# Designing a minibinder against Cmr5, one substitution at a time

Our target is the bacterial CRISPR-associated protein Cmr5: MKKRIENYIEKAIKLIEEDLSNKKIESLSSAFNGYISSFGAALIQSDLKIAVALFENKKSSKKADSTYLMNLILRLIDENAEEDMLLKYIINSDENEKALKNKIKDAAIAVKLAIRTFDLKDE

Our starting design is a minibinder of 86 residues: SLKMLYLGQLKDKINDWKAAKTFKGQRKAGQEFIAIVDKVSEFPEVADKIAMHRDALENVIQDDEIIPVGLYIMIATYNILDNAFN

Backbone model:
């Protein structure tokens, strides 16, 4: 397994544990599996900005879970990011877009695997 | 046909966005595009394919920092519909 993905898995597990403990999220629902898998598919099928825009919607409470996953990905790829949205980070980044997309793909894989290490709640 | 009329209207809004020189002009074109998409969504064979794009467009046009992504979303939506109707 790619070294970057292994490091992201360890970090994602810790971030999710902290977010649950601090009540940033109430539970880790089975909906997260569907959202992260769909985001991975969107990254293959669409431009990076479009894929993120489809899943990051700060005004919809029904999309709070997918928006949380975009925030988690942001914290994995850059723990010092000043932006509060992955989409803003991508727009502001000087990094080559293909390289950035690959980091985000790796982060999405890591999130998918990290979620599997938790007991999922159907709430 | 009504489908081809809607495709023409959607393309006109993409061109309006490209011609706009301000975020206000882009937001107006995006809002009008959404209104047409809402009518197109009455065709059940495309409704699910464009629902997320419609919501993403509505969200990005409200924030000047991310509004430039709106054009990409409009073009992607048009291409999905063009493929489905032709």
């Amino acid at each position: 397994m790619k070294k970057r993905i292994e490091n992201y898995i360890e970090k994602a597990i810790k971030l999710i544990e902290e977010d649950l403990s601090n009540k940033k999220i109430e539970s880790l629902s089975s909906a997260f599996n569907g959202y992260i898998s769909s985001f991975g598919a969107a990254l293959i099928q669409s431009d990076l900005k479009i894929a993120v825009a489809l899943f990051e919607n700060k005004k919809s409470s029904k999309k709070a879970d997918s928006t949380y996953l975009m925030n988690l990905i942001l914290r994995l790829i850059d723990e010092n990011a000043e932006e509060d949205m992955l989409l803003k980070y991508i727009i502001n980044s000087d990094e080559n877009e293909k390289a950035l997309k690959n980091k985000i793909k790796d982060a999405a894989i890591a999130v998918k695997l990290a979620i599997r290490t938790f007991d999922l709640k159907d709430e | 046909s009504l489908k081809m009329l809607y495709l023409g209207q959607l393309k006109d809004k993409i061109n309006d966005w490209k011609a706009a020189k301000t975020f206000k002009g882009q937001r107006k074109a995006g809002q009008e595009f959404i209104a047409i998409v809402d009518k197109v969504s009455e065709f059940p064979e495309v409704a699910d394919k464009i629902a997320m794009h419609r919501d993403a467009l509505e969200n990005v046009i409200q924030d000047d920092e991310i509004i430039p992504v709106g054009l990409y979303i409009m073009i992607a939506t048009y291409n999905i519909l063009d493929n489905a109707f032709n």

Now for the site. The target offers helical residues K49, I50, A53, L54, F55, L87, K88 and I91, along with loop residues S46, D47, E56, N57, K59 and M85. The binder meets this mix of nonpolar and polar groups with helix 3, helix 4 and the loop between them.

Every structure and every change in binding we discuss is a prediction, and none has been measured. Each variant is built on the best design so far, which we call the reference, and compared with it.

## 1. H53→Y

We begin with H53→Y in the binder's helix 3, and predicted affinity increases relative to the reference. Both histidine and tyrosine rest on target L54, but the larger, less polar ring may cover that leucine better.

Nearby, binder D55 gains a backbone hydrogen bond with target N57, and binder E58 gains a salt bridge to target K59. Meanwhile, binder A56 leaves target A53, and binder N59 loses its hydrogen bond to the backbone of target E56. The benefit may therefore extend beyond the ring itself. We carry Y53 forward in the new reference.

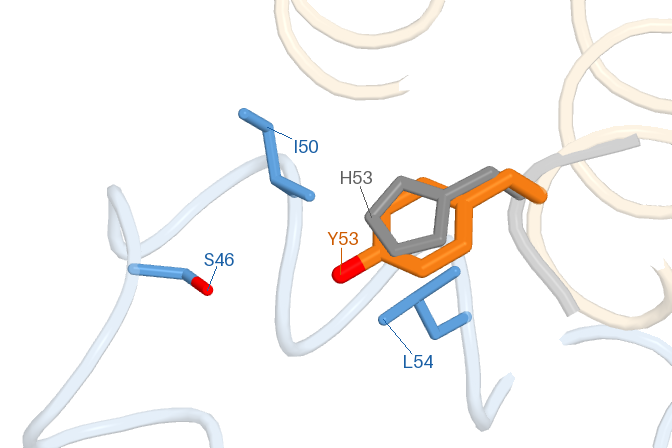
H53→Y beside target S46, I50 and L54, with the old side chain in gray, the new one in orange and target residues in blue. In every panel, a dashed line is a polar contact in that particular model; the discussion ignores those that don't recur across predictions.

## 2. L81→V

L81→V, in helix 4, appears to impair predicted binding. Neither side chain keeps steady contact with the target, so the interface offers no explanation. Valine is smaller and less suited to helices, so the cost may lie in the binder's own fold. We keep L81.

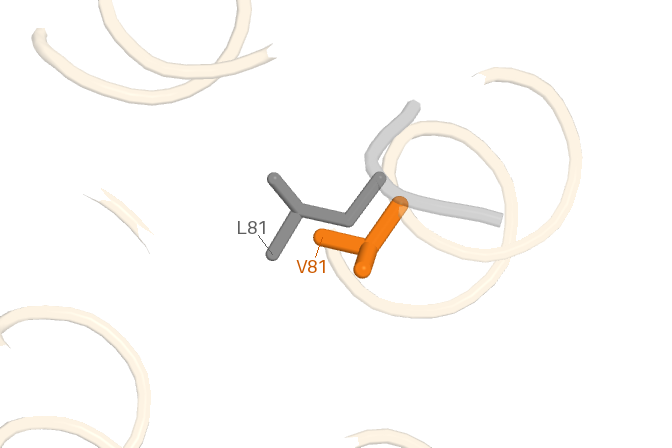
L81→V, with no target residue near enough to draw.

## 3. I66→L

Against the reference, the I66→L variant roughly ties on predicted affinity. From the binder's loop, isoleucine lies against target L87, K88 and I91. Leucine trades I91 for M85, and binder A56 regains target A53. This looks like an even exchange between nonpolar side chains of equal size, and I66 stays.

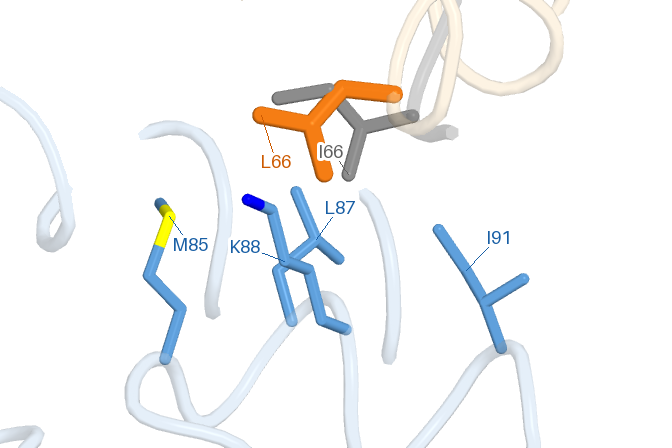
I66→L among target M85, L87, K88 and I91.

## 4. I66→V

The model says I66→V weakens the interface. Valine still reaches target L87, K88 and I91, but with one carbon fewer it probably fills the space less well. Binder E58 also loses its salt bridge to target K59, while binder N59 recovers its hydrogen bond. Having the same neighbors, then, does not guarantee the same fit.

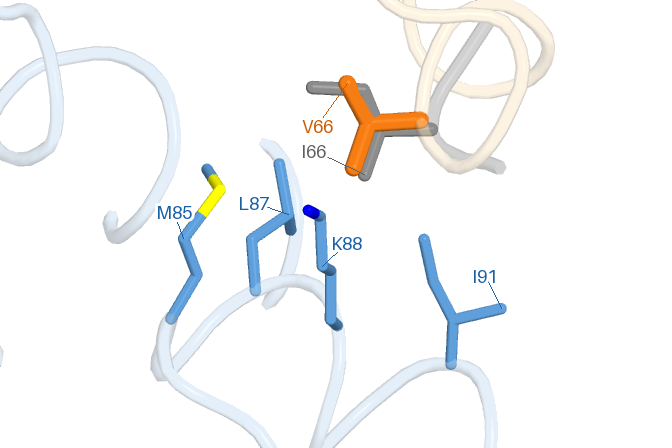
I66→V among target M85, L87, K88 and I91.

## 5. E65→Q

With E65→Q, also in the loop, predicted affinity is essentially unaltered. Glutamate lies along target K88 and forms a salt bridge with it. Glutamine keeps the packing and offers a hydrogen bond instead. The charge seems dispensable, perhaps because binder D63 also pairs with that lysine. The reference retains E65.

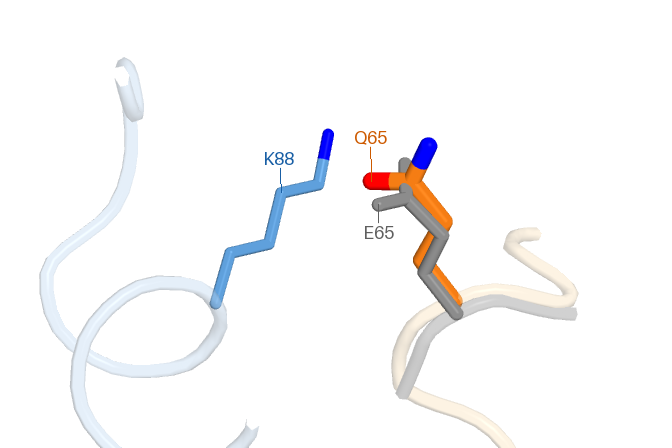
E65→Q next to target K88.

## 6. A56→Q

Next comes A56→Q in helix 3, and computed affinity falls far below the reference. Alanine's methyl group sits against target L54. With glutamine, the model cannot place the binder with confidence, so we have no new contacts to interpret. A long, polar side chain plausibly does not fit where the helix comes so close to the target.

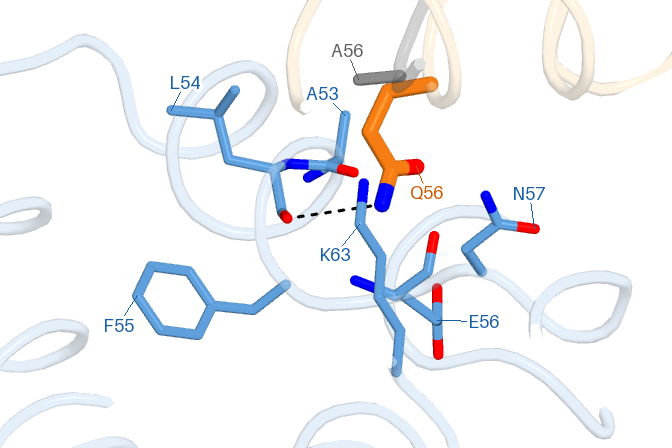
A56→Q with target A53, L54, F55, E56, N57 and K63.

## 7. M52→D

M52→D, in the same helix, is predicted to impair binding. Methionine lies across target L54 and F55, whereas aspartate only grazes target L54 and K62. A short, charged side chain is probably a poor replacement for that nonpolar cover, so M52 remains.

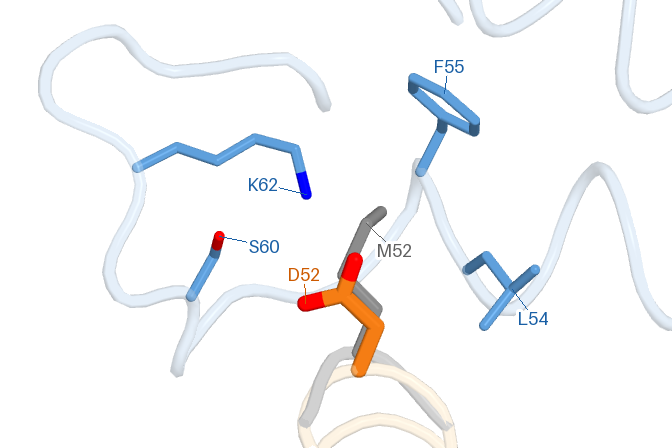
M52→D with target L54, F55, S60 and K62.

## 8. A56→S

Against the reference, A56→S loses heavily on predicted affinity. Serine keeps alanine's contact with target L54 and even adds a hydrogen bond to the backbone of target A53. However, the bonds from binder D55 to target N57 and from binder E58 to target K59 disappear.

Taken with the glutamine result, this suggests that the position tolerates little extra bulk or polarity. A new hydrogen bond need not repay the cost of removing water from a hydroxyl group.

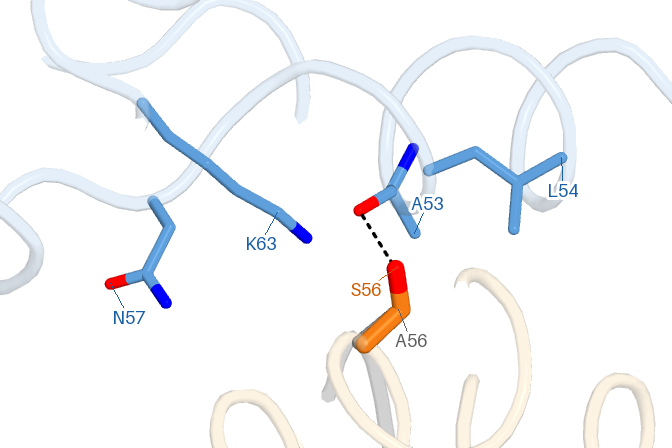
A56→S with target A53, L54, N57 and K63.

## 9. E58→K

The model has E58→K, in helix 3, weakening the interface. Glutamate forms a salt bridge with target K59, while lysine finds no lasting partner. Reversing the charge removes an attraction and may add repulsion, so we keep the glutamate.

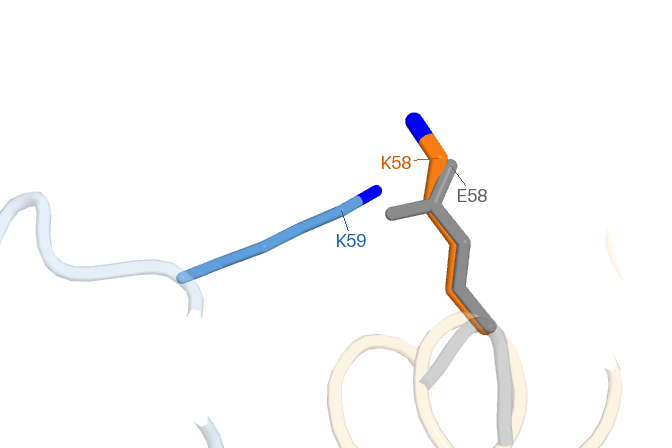
E58→K near target K59.

## 10. I66→Y

For I66→Y, predicted affinity is severely compromised. Tyrosine touches target L87, K88 and I91, just as isoleucine does. But binder D63 loses its salt bridge to target K88, and binder V69 comes away from target L87. The ring probably pushes its neighbors out of position. With leucine tolerated and valine weaker, binder position 66 seems to call for a medium-sized aliphatic residue.

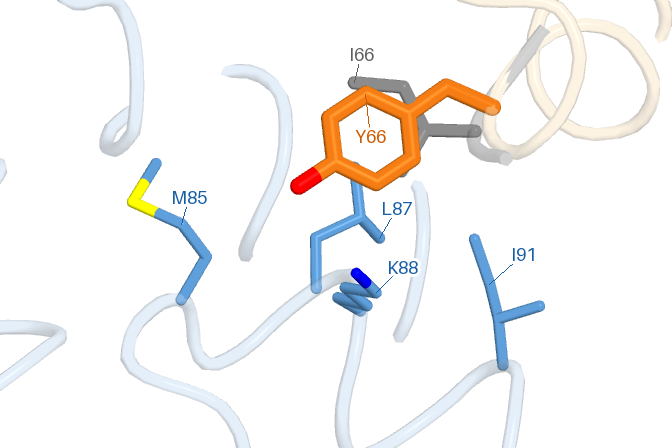
I66→Y among target M85, L87, K88 and I91.

## 11. E58→D

We try E58→D on the binder, and predicted affinity decreases. Aspartate preserves the salt bridge to target K59, and binder N59 regains its hydrogen bond, so the contacts do not account for the loss. Aspartate's shorter reach or lower helix propensity may be responsible. Either way, negative charge alone does not seem to be enough.

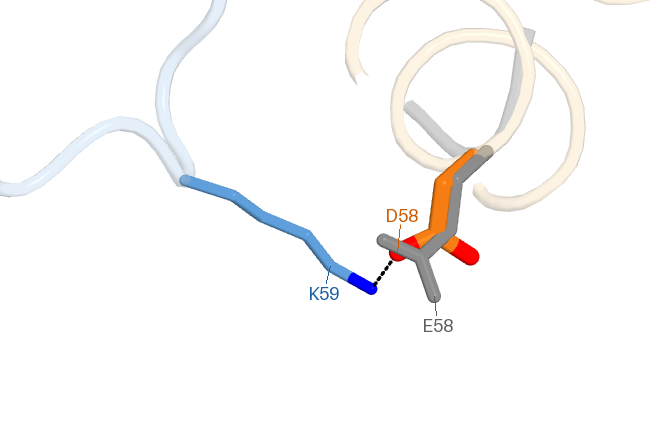
E58→D near target K59.

## 12. M52→V

In the model, M52→V appears to impair binding. Valine holds on to target L54 but loses methionine's contact with target F55. Since valine is nonpolar, charge cannot be the whole story at this position. Both it and aspartate are short and miss F55, which suggests that reach matters.

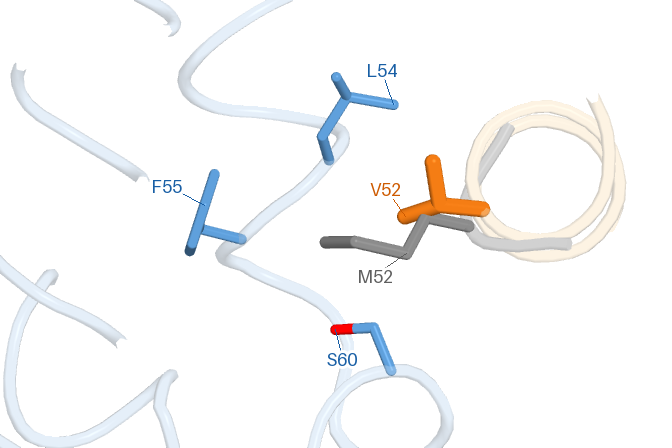
M52→V with target L54, F55 and S60.

## 13. V69→M

Compared with the reference, V69→M in helix 4 loses on predicted affinity by a wide margin. Valine nestles among target K49, L87 and I91. Methionine keeps K49 and L87 but exchanges I91 for I50. Binder E58 also loses its salt bridge, although binder N59 recovers its hydrogen bond. The longer chain may be shifting the binder from a seat that suits compact valine, which we retain.

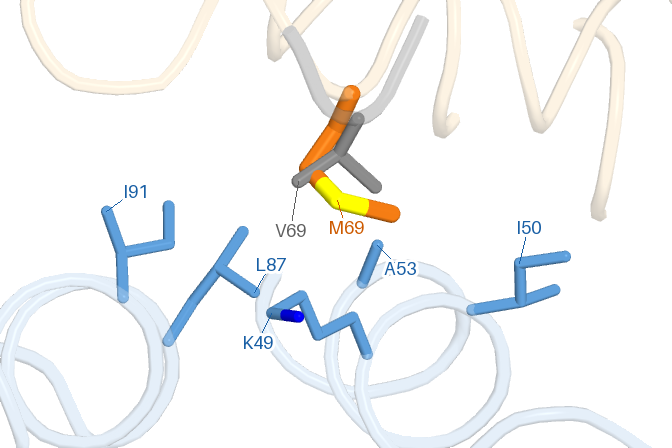
V69→M among target K49, I50, A53, L87 and I91.

## 14. A35→K

According to the model, A35→K in helix 2 leaves the interface about as strong as before. Neither residue makes sustained contact with the target. The hydrogen bond from binder N59 to the backbone of target E56 returns, with no clear benefit. We leave A35 in place.

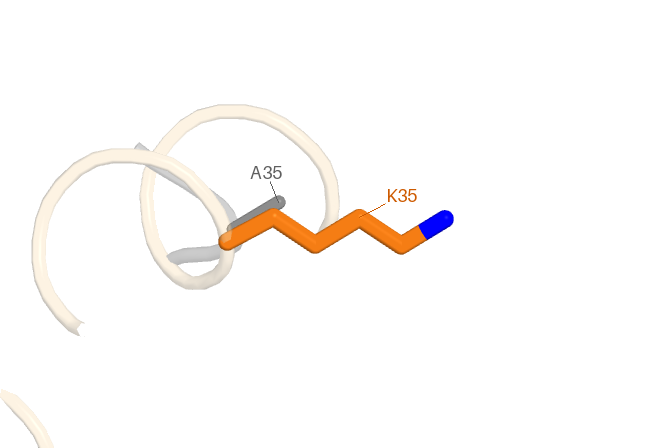
A35→K, with no target residue close enough to show.

## 15. Y72→K

With Y72→K in helix 4, predicted affinity is improved. In the reference, tyrosine rests against target D47 and I50. Lysine keeps both contacts and adds a salt bridge to D47. Its hydrocarbon stem can lie on the isoleucine while its charged tip meets the aspartate, which likely explains the gain. Binder A56 also regains target A53, and binder N59 recovers its hydrogen bond. K72 joins Y53 in the new reference.

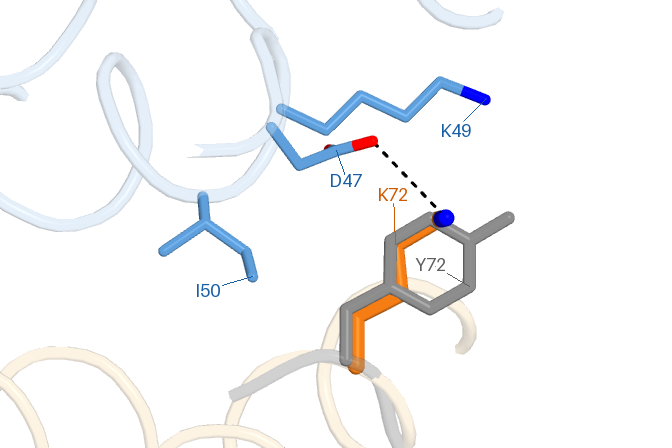
Y72→K beside target D47, K49 and I50.

## 16. Y53→F

For the binder variant Y53→F, predicted affinity about matches the reference. Both rings lie on target L54, though binder N59 loses its hydrogen bond in the variant. We can infer that tyrosine's hydroxyl adds little and that its advantage over histidine comes from the ring. Y53 stays.

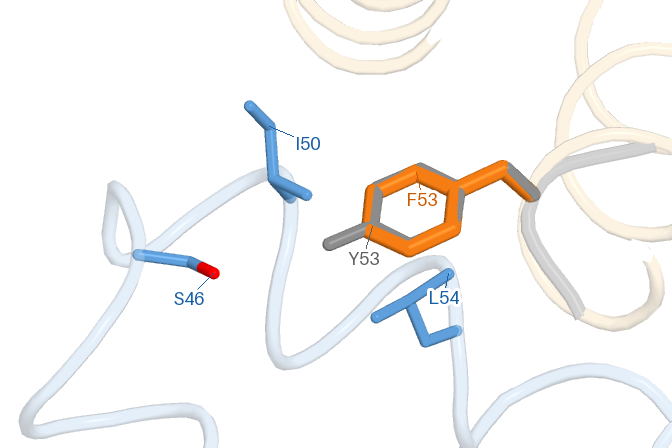
Y53→F beside target S46, I50 and L54.

## What this target wants from a binder

Our best design carries H53→Y/Y72→K, and its sequence is: SLKMLYLGQLKDKINDWKAAKTFKGQRKAGQEFIAIVDKVSEFPEVADKIAMYRDALENVIQDDEIIPVGLKIMIATYNILDNAFN

It is predicted to bind far better than the starting design, with a confidently modelled interface.

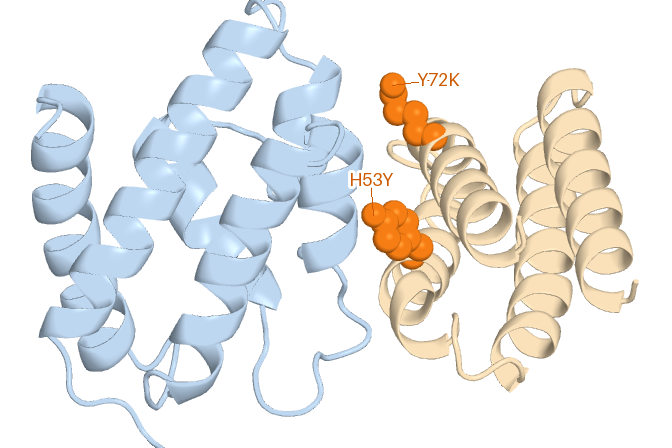
The whole final complex, with the target in pale blue, the binder in pale orange and the side chains changed from the start as orange spheres.

So what do the predictions favor? Around target L54, they favor a long nonpolar residue at binder position 52 that also reaches target F55, tyrosine or phenylalanine at 53, and alanine at 56. Against target L87 and I91, they favor closely sized aliphatic side chains on the binder: isoleucine or leucine at 66, and valine at 69.

Around these nonpolar patches, they favor binder E58 facing target K59 and binder K72 facing target D47. Target K88 pairs with binder D63, which we have not varied, and accepts either glutamate or glutamine at binder position 65.

On the binder, the predictions argue against added bulk or polarity at 56, short side chains at 52, valine or tyrosine at 66, methionine at 69, and a shortened or reversed charge at 58. They also favor keeping L81, despite its lack of steady target contact. Throughout, the size and chemistry of a side chain seem a better guide than whether it simply makes a contact.